Student: What is the target?

Tutor: A heparinase II/III-like C-terminal domain-containing protein from Caulobacteraceae, possibly just one domain of it.

Student: The target sequence is: MAIRFHLAPNVRATIARDQRSVLIQGPTTPAWWLRNDAAEVAIEHSVHYEDGLPRQTSQVVLRARAPAGAGARIRWKLAQVPPQA

The starting antibody Fv is: VH: EVQLVESGGGLIQPGGSLRLSCAASGLTVSDYFMHWVRQAPGKGLEWVSVLINTGNTYYADSVKGRFTISRNNSKNTLYLQMNSLRAEDTAIYYCARGKNLGLDSWGQGTLVTVSS VL: DIQMTQSPSSVSASVGDRVTITCRASQGIDFELAWYQQKPGKAPQLLIYATDKLASGVPPRFSGSGSGTDFTLTITSLQPEDFASYYCQQDSGDPAVTFGGGTKVEIK

Structure prediction before any mutation:
Amino acid sequence: MAIRFHLAPNVRATIARDQRSVLIQGPTTPAWWLRNDAAEVAIEHSVHYEDGLPRQTSQVVLRARAPAGAGARIRWKLAQVPPQA
Amino acid sequence: EVQLVESGGGLIQPGGSLRLSCAASGLTVSDYFMHWVRQAPGKGLEWVSVLINTGNTYYADSVKGRFTISRNNSKNTLYLQMNSLRAEDTAIYYCARGKNLGLDSWGQGTLVTVSS
Amino acid sequence: DIQMTQSPSSVSASVGDRVTITCRASQGIDFELAWYQQKPGKAPQLLIYATDKLASGVPPRFSGSGSGTDFTLTITSLQPEDFASYYCQQDSGDPAVTFGGGTKVEIK
Repeated sequence: MAIRFHLAPNVRATIARDQRSVLIQGPTTPAWWLRNDAAEVAIEHSVHYEDGLPRQTSQVVLRARAPAGAGARIRWKLAQVPPQA
Repeated sequence: EVQLVESGGGLIQPGGSLRLSCAASGLTVSDYFMHWVRQAPGKGLEWVSVLINTGNTYYADSVKGRFTISRNNSKNTLYLQMNSLRAEDTAIYYCARGKNLGLDSWGQGTLVTVSS
Repeated sequence: DIQMTQSPSSVSASVGDRVTITCRASQGIDFELAWYQQKPGKAPQLLIYATDKLASGVPPRFSGSGSGTDFTLTITSLQPEDFASYYCQQDSGDPAVTFGGGTKVEIK
């Protein structure tokens, strides 16, 4: 099972090396954390259509491993990056 | 494989200062959320501070303004600078790595005793 | 800050018993709850993350459940090595985390 978050052009996603969180940054503030319990996280190629024309962009892909005889589940949440205390 | 080794604990008078170190191997400290958690003798776990992989820092209210978390990436080491120490800061201090919505690697802890 | 209320504070049980420990958050924390086991004189060890996912090497007699504010750790057949203190911890995406007060499991 996979969940795909297609990003608008000029939106960046950065995966922490531990795959704990994905930082999502657009051209404006604030930034967001994509918190998740996925087994695997990847940044893959995507396309956004604007006025009928394709623009290259990215997607965040969350994948689960399905145990034998069990359904797969992925939980996720977007959380605004908190201000520095 | 992953090891976190705390050091720098000891006996200090109230009002004093102390710097704790957490030397890491098998992980790069700048890649993870890195936490300090303390445990007073015979008591439960109390979160102290976190340094997240973007460099931002956050603190428990009980230590805000007195403690500073930091890292040295070239030494792969996390620090806790503790100022204006009080008796209630007496505890074993652990460093821990945050991964997959949990603190999955812990050091052995270093004891800080704040006493006259 | 999110406060975590853990109960009971201690439990005495026999080997083979089912033990249930509960944890309540002062506000919703979605699925972002972890459980830790701590043996005397040792550092805590991660037992369960994301409410119900077992950490590596954790035996299947441990399970977690719940959502939102109410969470449960269950040991389905208590073993002698399960003598320990257990802590819940919220990890709700606010980088601040909070622990419950702990539950000491003692064998009768």

Where is the site?

Tutor: It spans strands bearing W33, R35 and K77, and loops bearing R17, D18, R20, D37, R73, R75 and P82 to Q84. Unprefixed residues are the target's; H: and L: mark the antibody's heavy and light chains, each numbered sequentially. All structures and binding outcomes here are predictions, not measurements. Each design is compared with the template, the best design so far.

Student: What does H:Y58F/L:K53R do?

Tutor: Predicted binding is about unchanged. H:F58 still rests against P82 but lacks the hydroxyl that bonded to its backbone. L:R53 keeps the lysine's contacts with D37, adding a salt bridge there and a hydrogen bond to R73's backbone, but its charge sits near R73 and R75. Gains and costs may cancel.

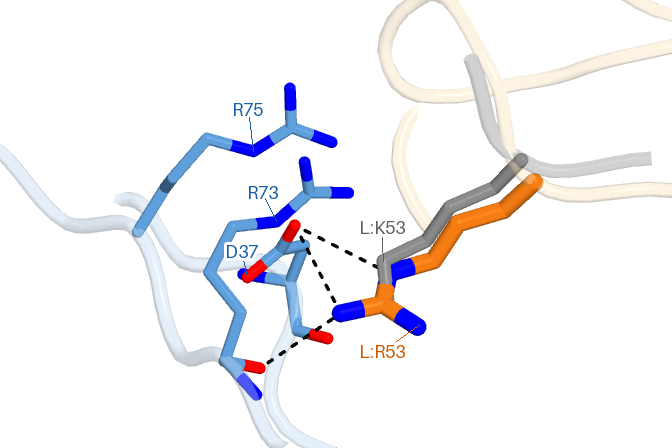
L:K53R beside D37, R73 and R75, with the old side chain gray, the new one orange and target residues blue. Dashes in these pictures mark polar contacts in a single prediction; the text goes by what most predictions agree on, which may be fewer bonds.

Student: And H:F33I/H:G98T?

Tutor: The model finds binding about equally likely. H:F33 only grazes R20, W33 and R35, and H:G98 grazes D18; both replacements merely brush Q19. H:Y32 gains a hydrogen bond to D18 and L:E32 nestles against R35, without evident benefit.

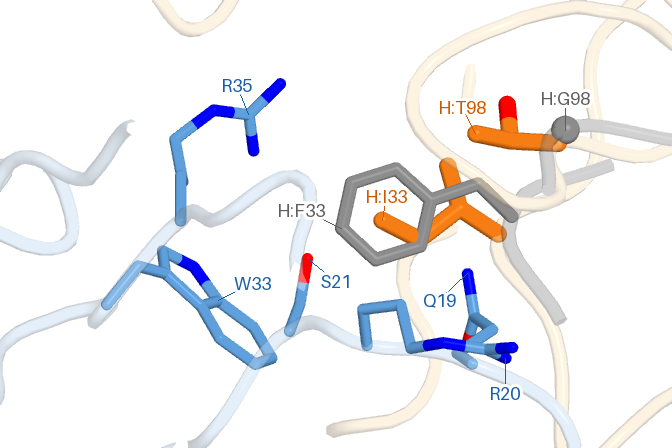
H:F33I/H:G98T with Q19, R20, S21, W33 and R35.

Student: What about H:D31N?

Tutor: It leaves predicted binding much the same. The neutral amide loses the salt bridge to R17 but still lies against it, suggesting that this CDR-H1 charge is dispensable.

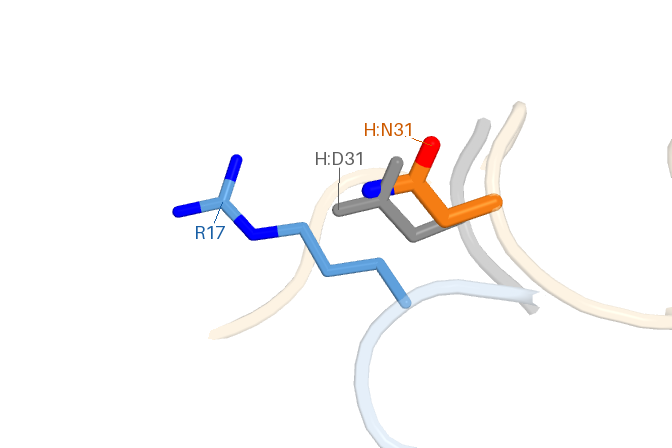
H:D31N next to R17.

Student: How does L:K53Y fare?

Tutor: About level with the template, by the model. Tyrosine keeps the lysine's close contact with D37 and hydrogen bonds to it too, so this CDR-L2 position seems not to need a positive charge. Elsewhere, L:E32 settles against R35 while H:N56 leaves Q84.

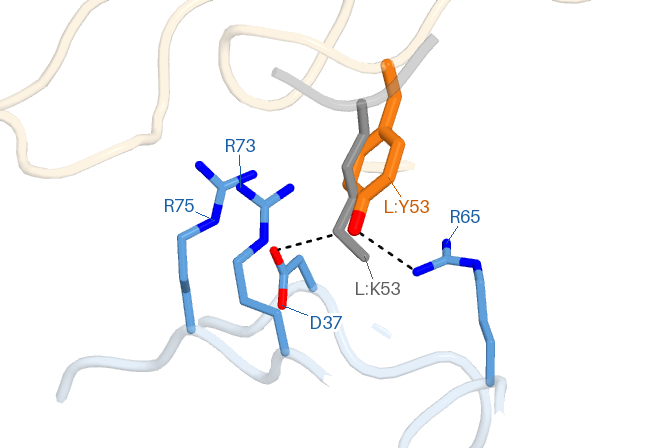
L:K53Y with D37, R65, R73 and R75.

Student: What happens with H:F33W?

Tutor: No real change in binding is predicted. The larger ring lies against W33, which phenylalanine only skims, but that added contact brings no clear advantage.

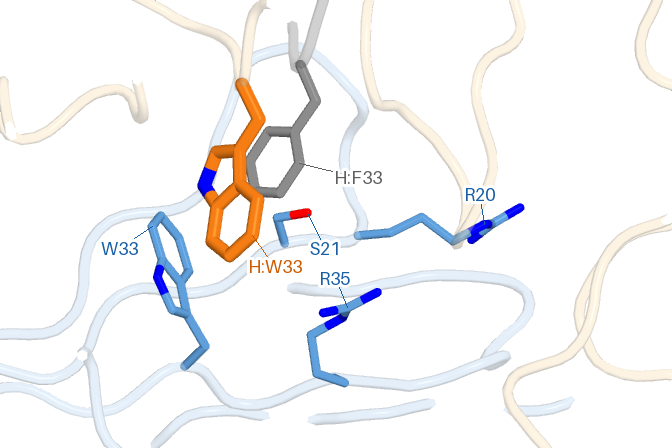
H:F33W among R20, S21, W33 and R35.

Student: And H:T28I?

Tutor: Predicted binding holds steady. Neither side chain at this CDR-H1 position touches the target consistently. Contacts appear elsewhere, H:I52 with W33 and L:D30 with K77, but the starting design remains the template.

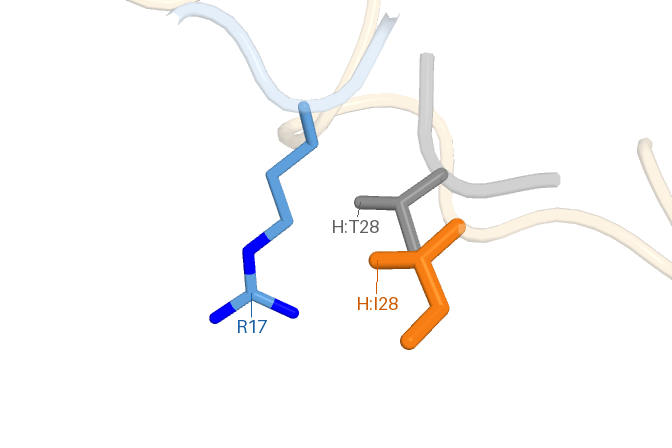
H:T28I, shown with R17.

Student: What does L:D52R do?

Tutor: It is predicted to weaken binding greatly. The aspartate forms salt bridges with both R73 and R75; with arginine, the model cannot place the antibody reliably. Repulsion between three arginines is a plausible cause, though there are no trustworthy new contacts to inspect.

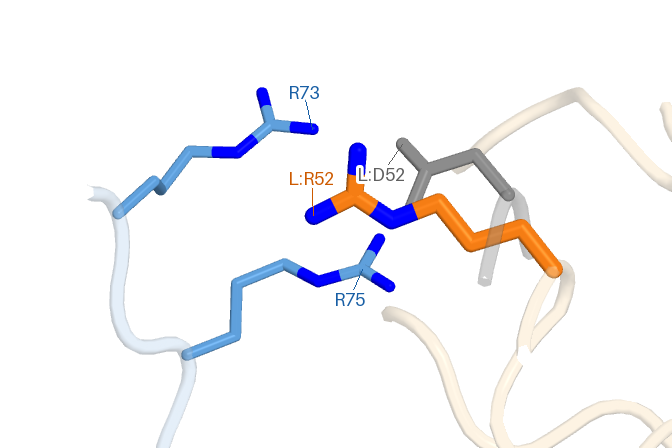
L:D52R, shown with R73 and R75.

Student: How about L:D94M?

Tutor: This design is more likely to bind, by the model, and becomes the template. The CDR-L3 aspartate has no lasting contact, whereas methionine lies along R35. Arginine has a hydrocarbon stem as well as a charged tip, and a flexible nonpolar side chain probably suits that surface.

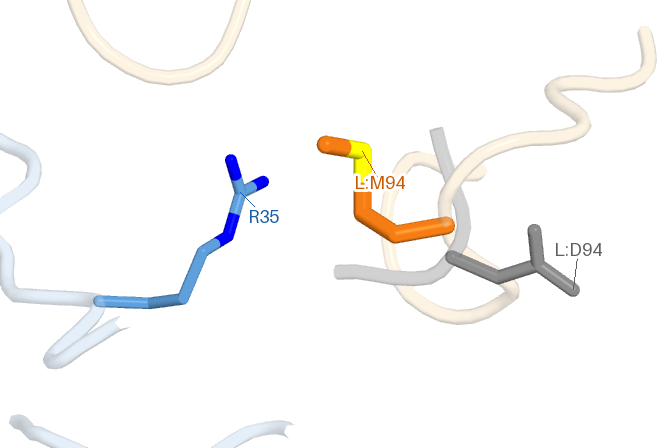
L:D94M beside R35.

Student: What comes of H:N53F/L:K53Y?

Tutor: The pair is predicted to strengthen binding, and both mutations join the template. In CDR-H2, H:N53 hardly reaches A16 and W33, while phenylalanine presses against both, and neighbouring H:I52 meets W33 too. L:Y53 trades the lysine's salt bridge with D37 for hydrogen bonds to D37 and R73. H:Y32 loses contact with D18, and H:N100 with R20. Since L:K53Y alone was neutral earlier, I suspect the phenylalanine, but that was on a different template.

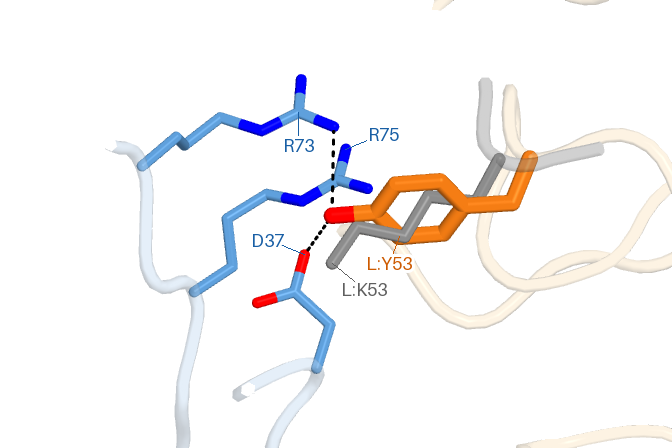
L:K53Y alongside D37, R73 and R75.

Student: And L:Y53D/L:P95F?

Tutor: By the model, this design is less likely to bind. L:D53 forms salt bridges with R73 and R75, but gives up the tyrosine's hydrogen bonds and puts a negative charge near D37. L:F95 adds W33 to the proline's contact with P82, yet hydrogen bonds from L:D91 to R35 and L:S92 to K77 disappear. Charge repulsion or a disturbed CDR-L3 could each be responsible.

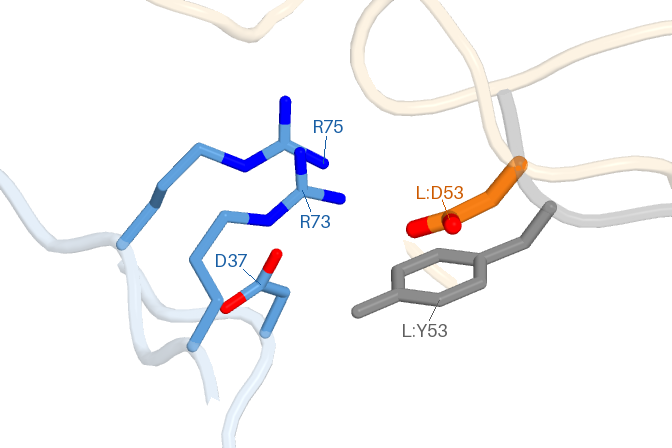
L:Y53D with D37, R73 and R75.

Student: What about H:F33I/L:D52K?

Tutor: Together they are predicted to weaken binding. H:F33 lies against W33 in this template, whereas isoleucine only brushes S21. L:K52 loses both salt bridges and brings a positive charge near R75. That echoes L:D52R, though the lost ring contact may contribute.

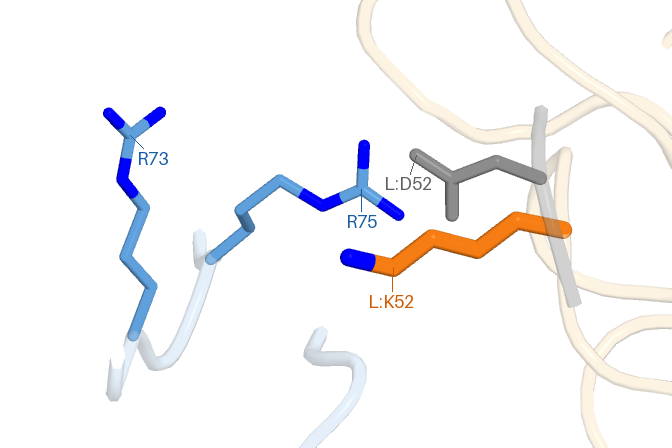
L:D52K near R73 and R75.

Student: What does H:K99F do?

Tutor: It is predicted to strengthen binding, so it is carried forward. Both side chains at this CDR-H3 position rest against D18, and the contacts don't explain the gain. The lysine makes no salt bridge there, so perhaps its charge offers little.

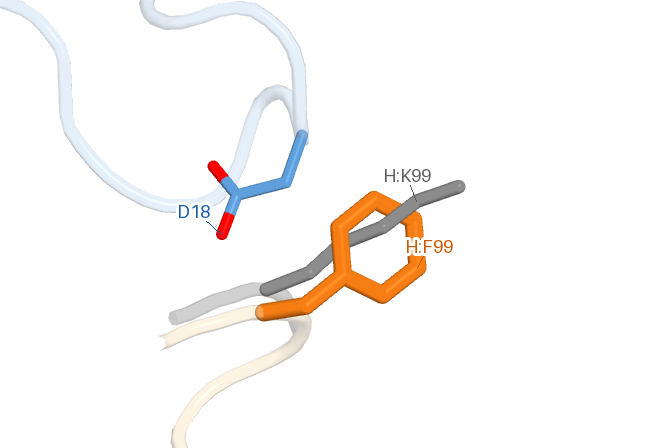
H:K99F beside D18.

Student: How does L:D52S fare?

Tutor: It is far less likely to bind, by the model. Serine scarcely reaches R73 and R75, both salt bridges vanish, and L:Y53 loses its hydrogen bond to R73. Serine brings no repelling charge, so the aspartate's own pairing appears to be what matters.

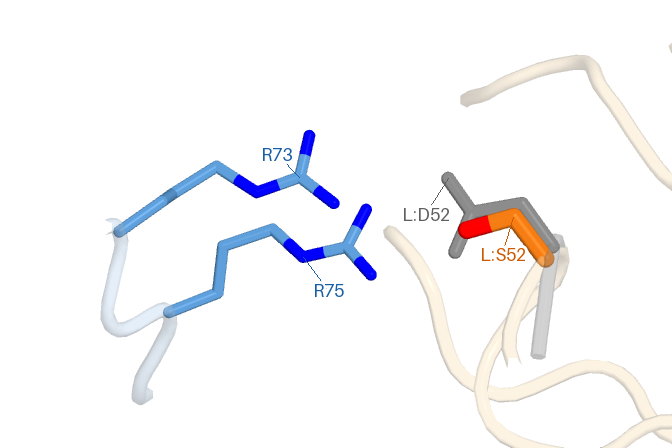
L:D52S with R73 and R75.

Student: And H:F53V?

Tutor: The mutation is predicted to weaken binding. Valine still meets W33 but no longer A16. H:I52 also loses W33, and L:Y53 its bond to R73. Being nonpolar seems insufficient here; the ring's reach probably counts, supporting its role in the earlier pair.

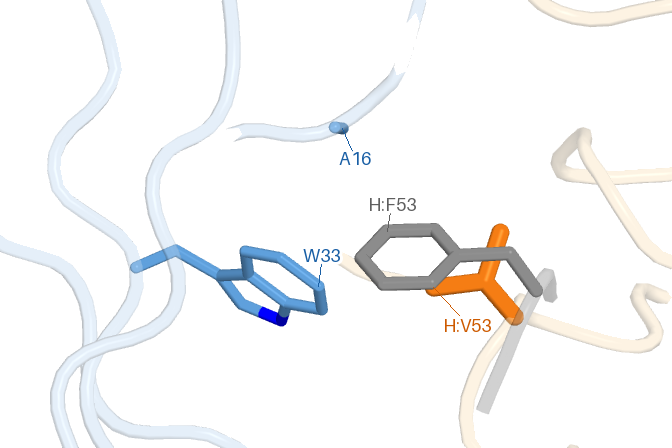
H:F53V with A16 and W33.

Student: What happens with H:Y32W?

Tutor: Binding is expected to stay about the same. Tyrosine lies against R17, and tryptophan extends that contact to D18. Either ring seems acceptable, and the template keeps tyrosine.

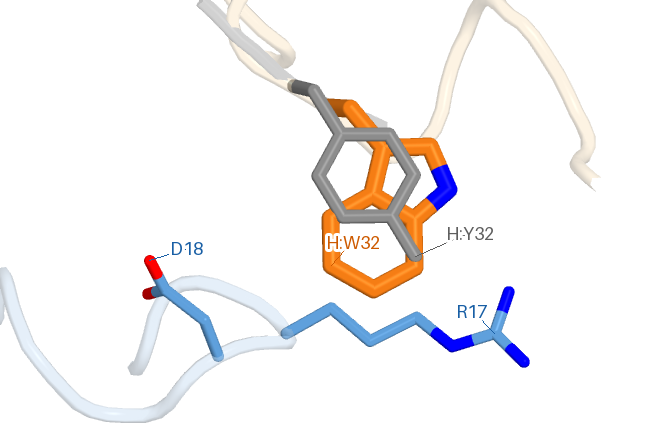
H:Y32W next to R17 and D18.

Student: What about H:Y58L/H:N100E?

Tutor: The model predicts much weaker binding. Leucine loses both the tyrosine's contact with P82 and its hydrogen bond to that backbone. H:E100 gains a salt bridge with R20, but the backbone hydrogen bond from H:N100 to D18 goes. The earlier design with H:Y58F kept the ring and held level, hinting that the ring matters, but neither mutation here is isolated.

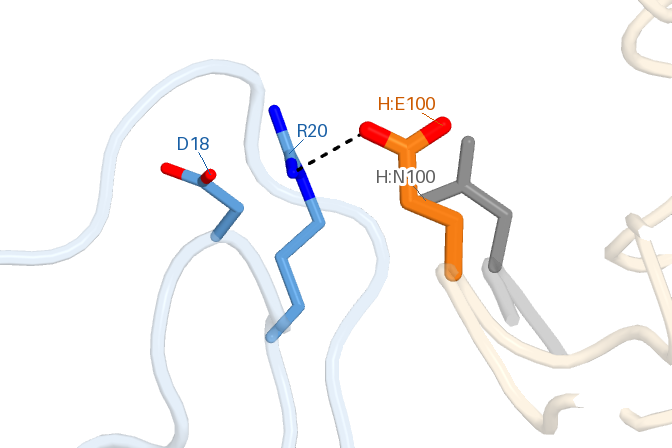
H:N100E with D18 and R20.

Student: Which design is best overall?

Tutor: The one carrying H:N53F/H:K99F/L:K53Y/L:D94M. It is far more likely to bind than the start, by the model, although its predicted interface is only moderately certain.

Its sequence is: VH: EVQLVESGGGLIQPGGSLRLSCAASGLTVSDYFMHWVRQAPGKGLEWVSVLIFTGNTYYADSVKGRFTISRNNSKNTLYLQMNSLRAEDTAIYYCARGFNLGLDSWGQGTLVTVSS VL: DIQMTQSPSSVSASVGDRVTITCRASQGIDFELAWYQQKPGKAPQLLIYATDYLASGVPPRFSGSGSGTDFTLTITSLQPEDFASYYCQQDSGMPAVTFGGGTKVEIK

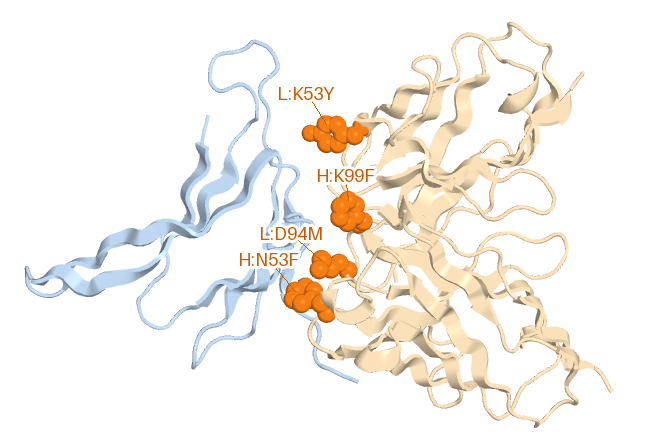
The whole final complex, with the target pale blue, the antibody pale orange and side chains that differ from the start as orange spheres.

Student: So what does this target want from a binder?

Tutor: The predictions favor acidic residues facing its basic patch, above all aspartate at L:52, pairing with R73 and R75. L:D30, L:E32 and L:D91 pair with K77 or R35, though their importance is untested.

They also favor nonpolar bulk at particular places: phenylalanine at H:53 across A16 and W33, methionine at L:94 against R35 and W33, and phenylalanine at H:99 by D18. Tyrosine suits L:53, between D37 and R73, and a ring at H:58 against P82 looks worth keeping.

They argue against serine or a positive charge at L:52, and against shrinking H:53 to valine. Extra contact from tryptophan at H:32 or H:33 brings no clear gain, and new salt bridges at L:53 or H:100 are no guarantee: designs that add them while losing established contacts are predicted to bind more weakly.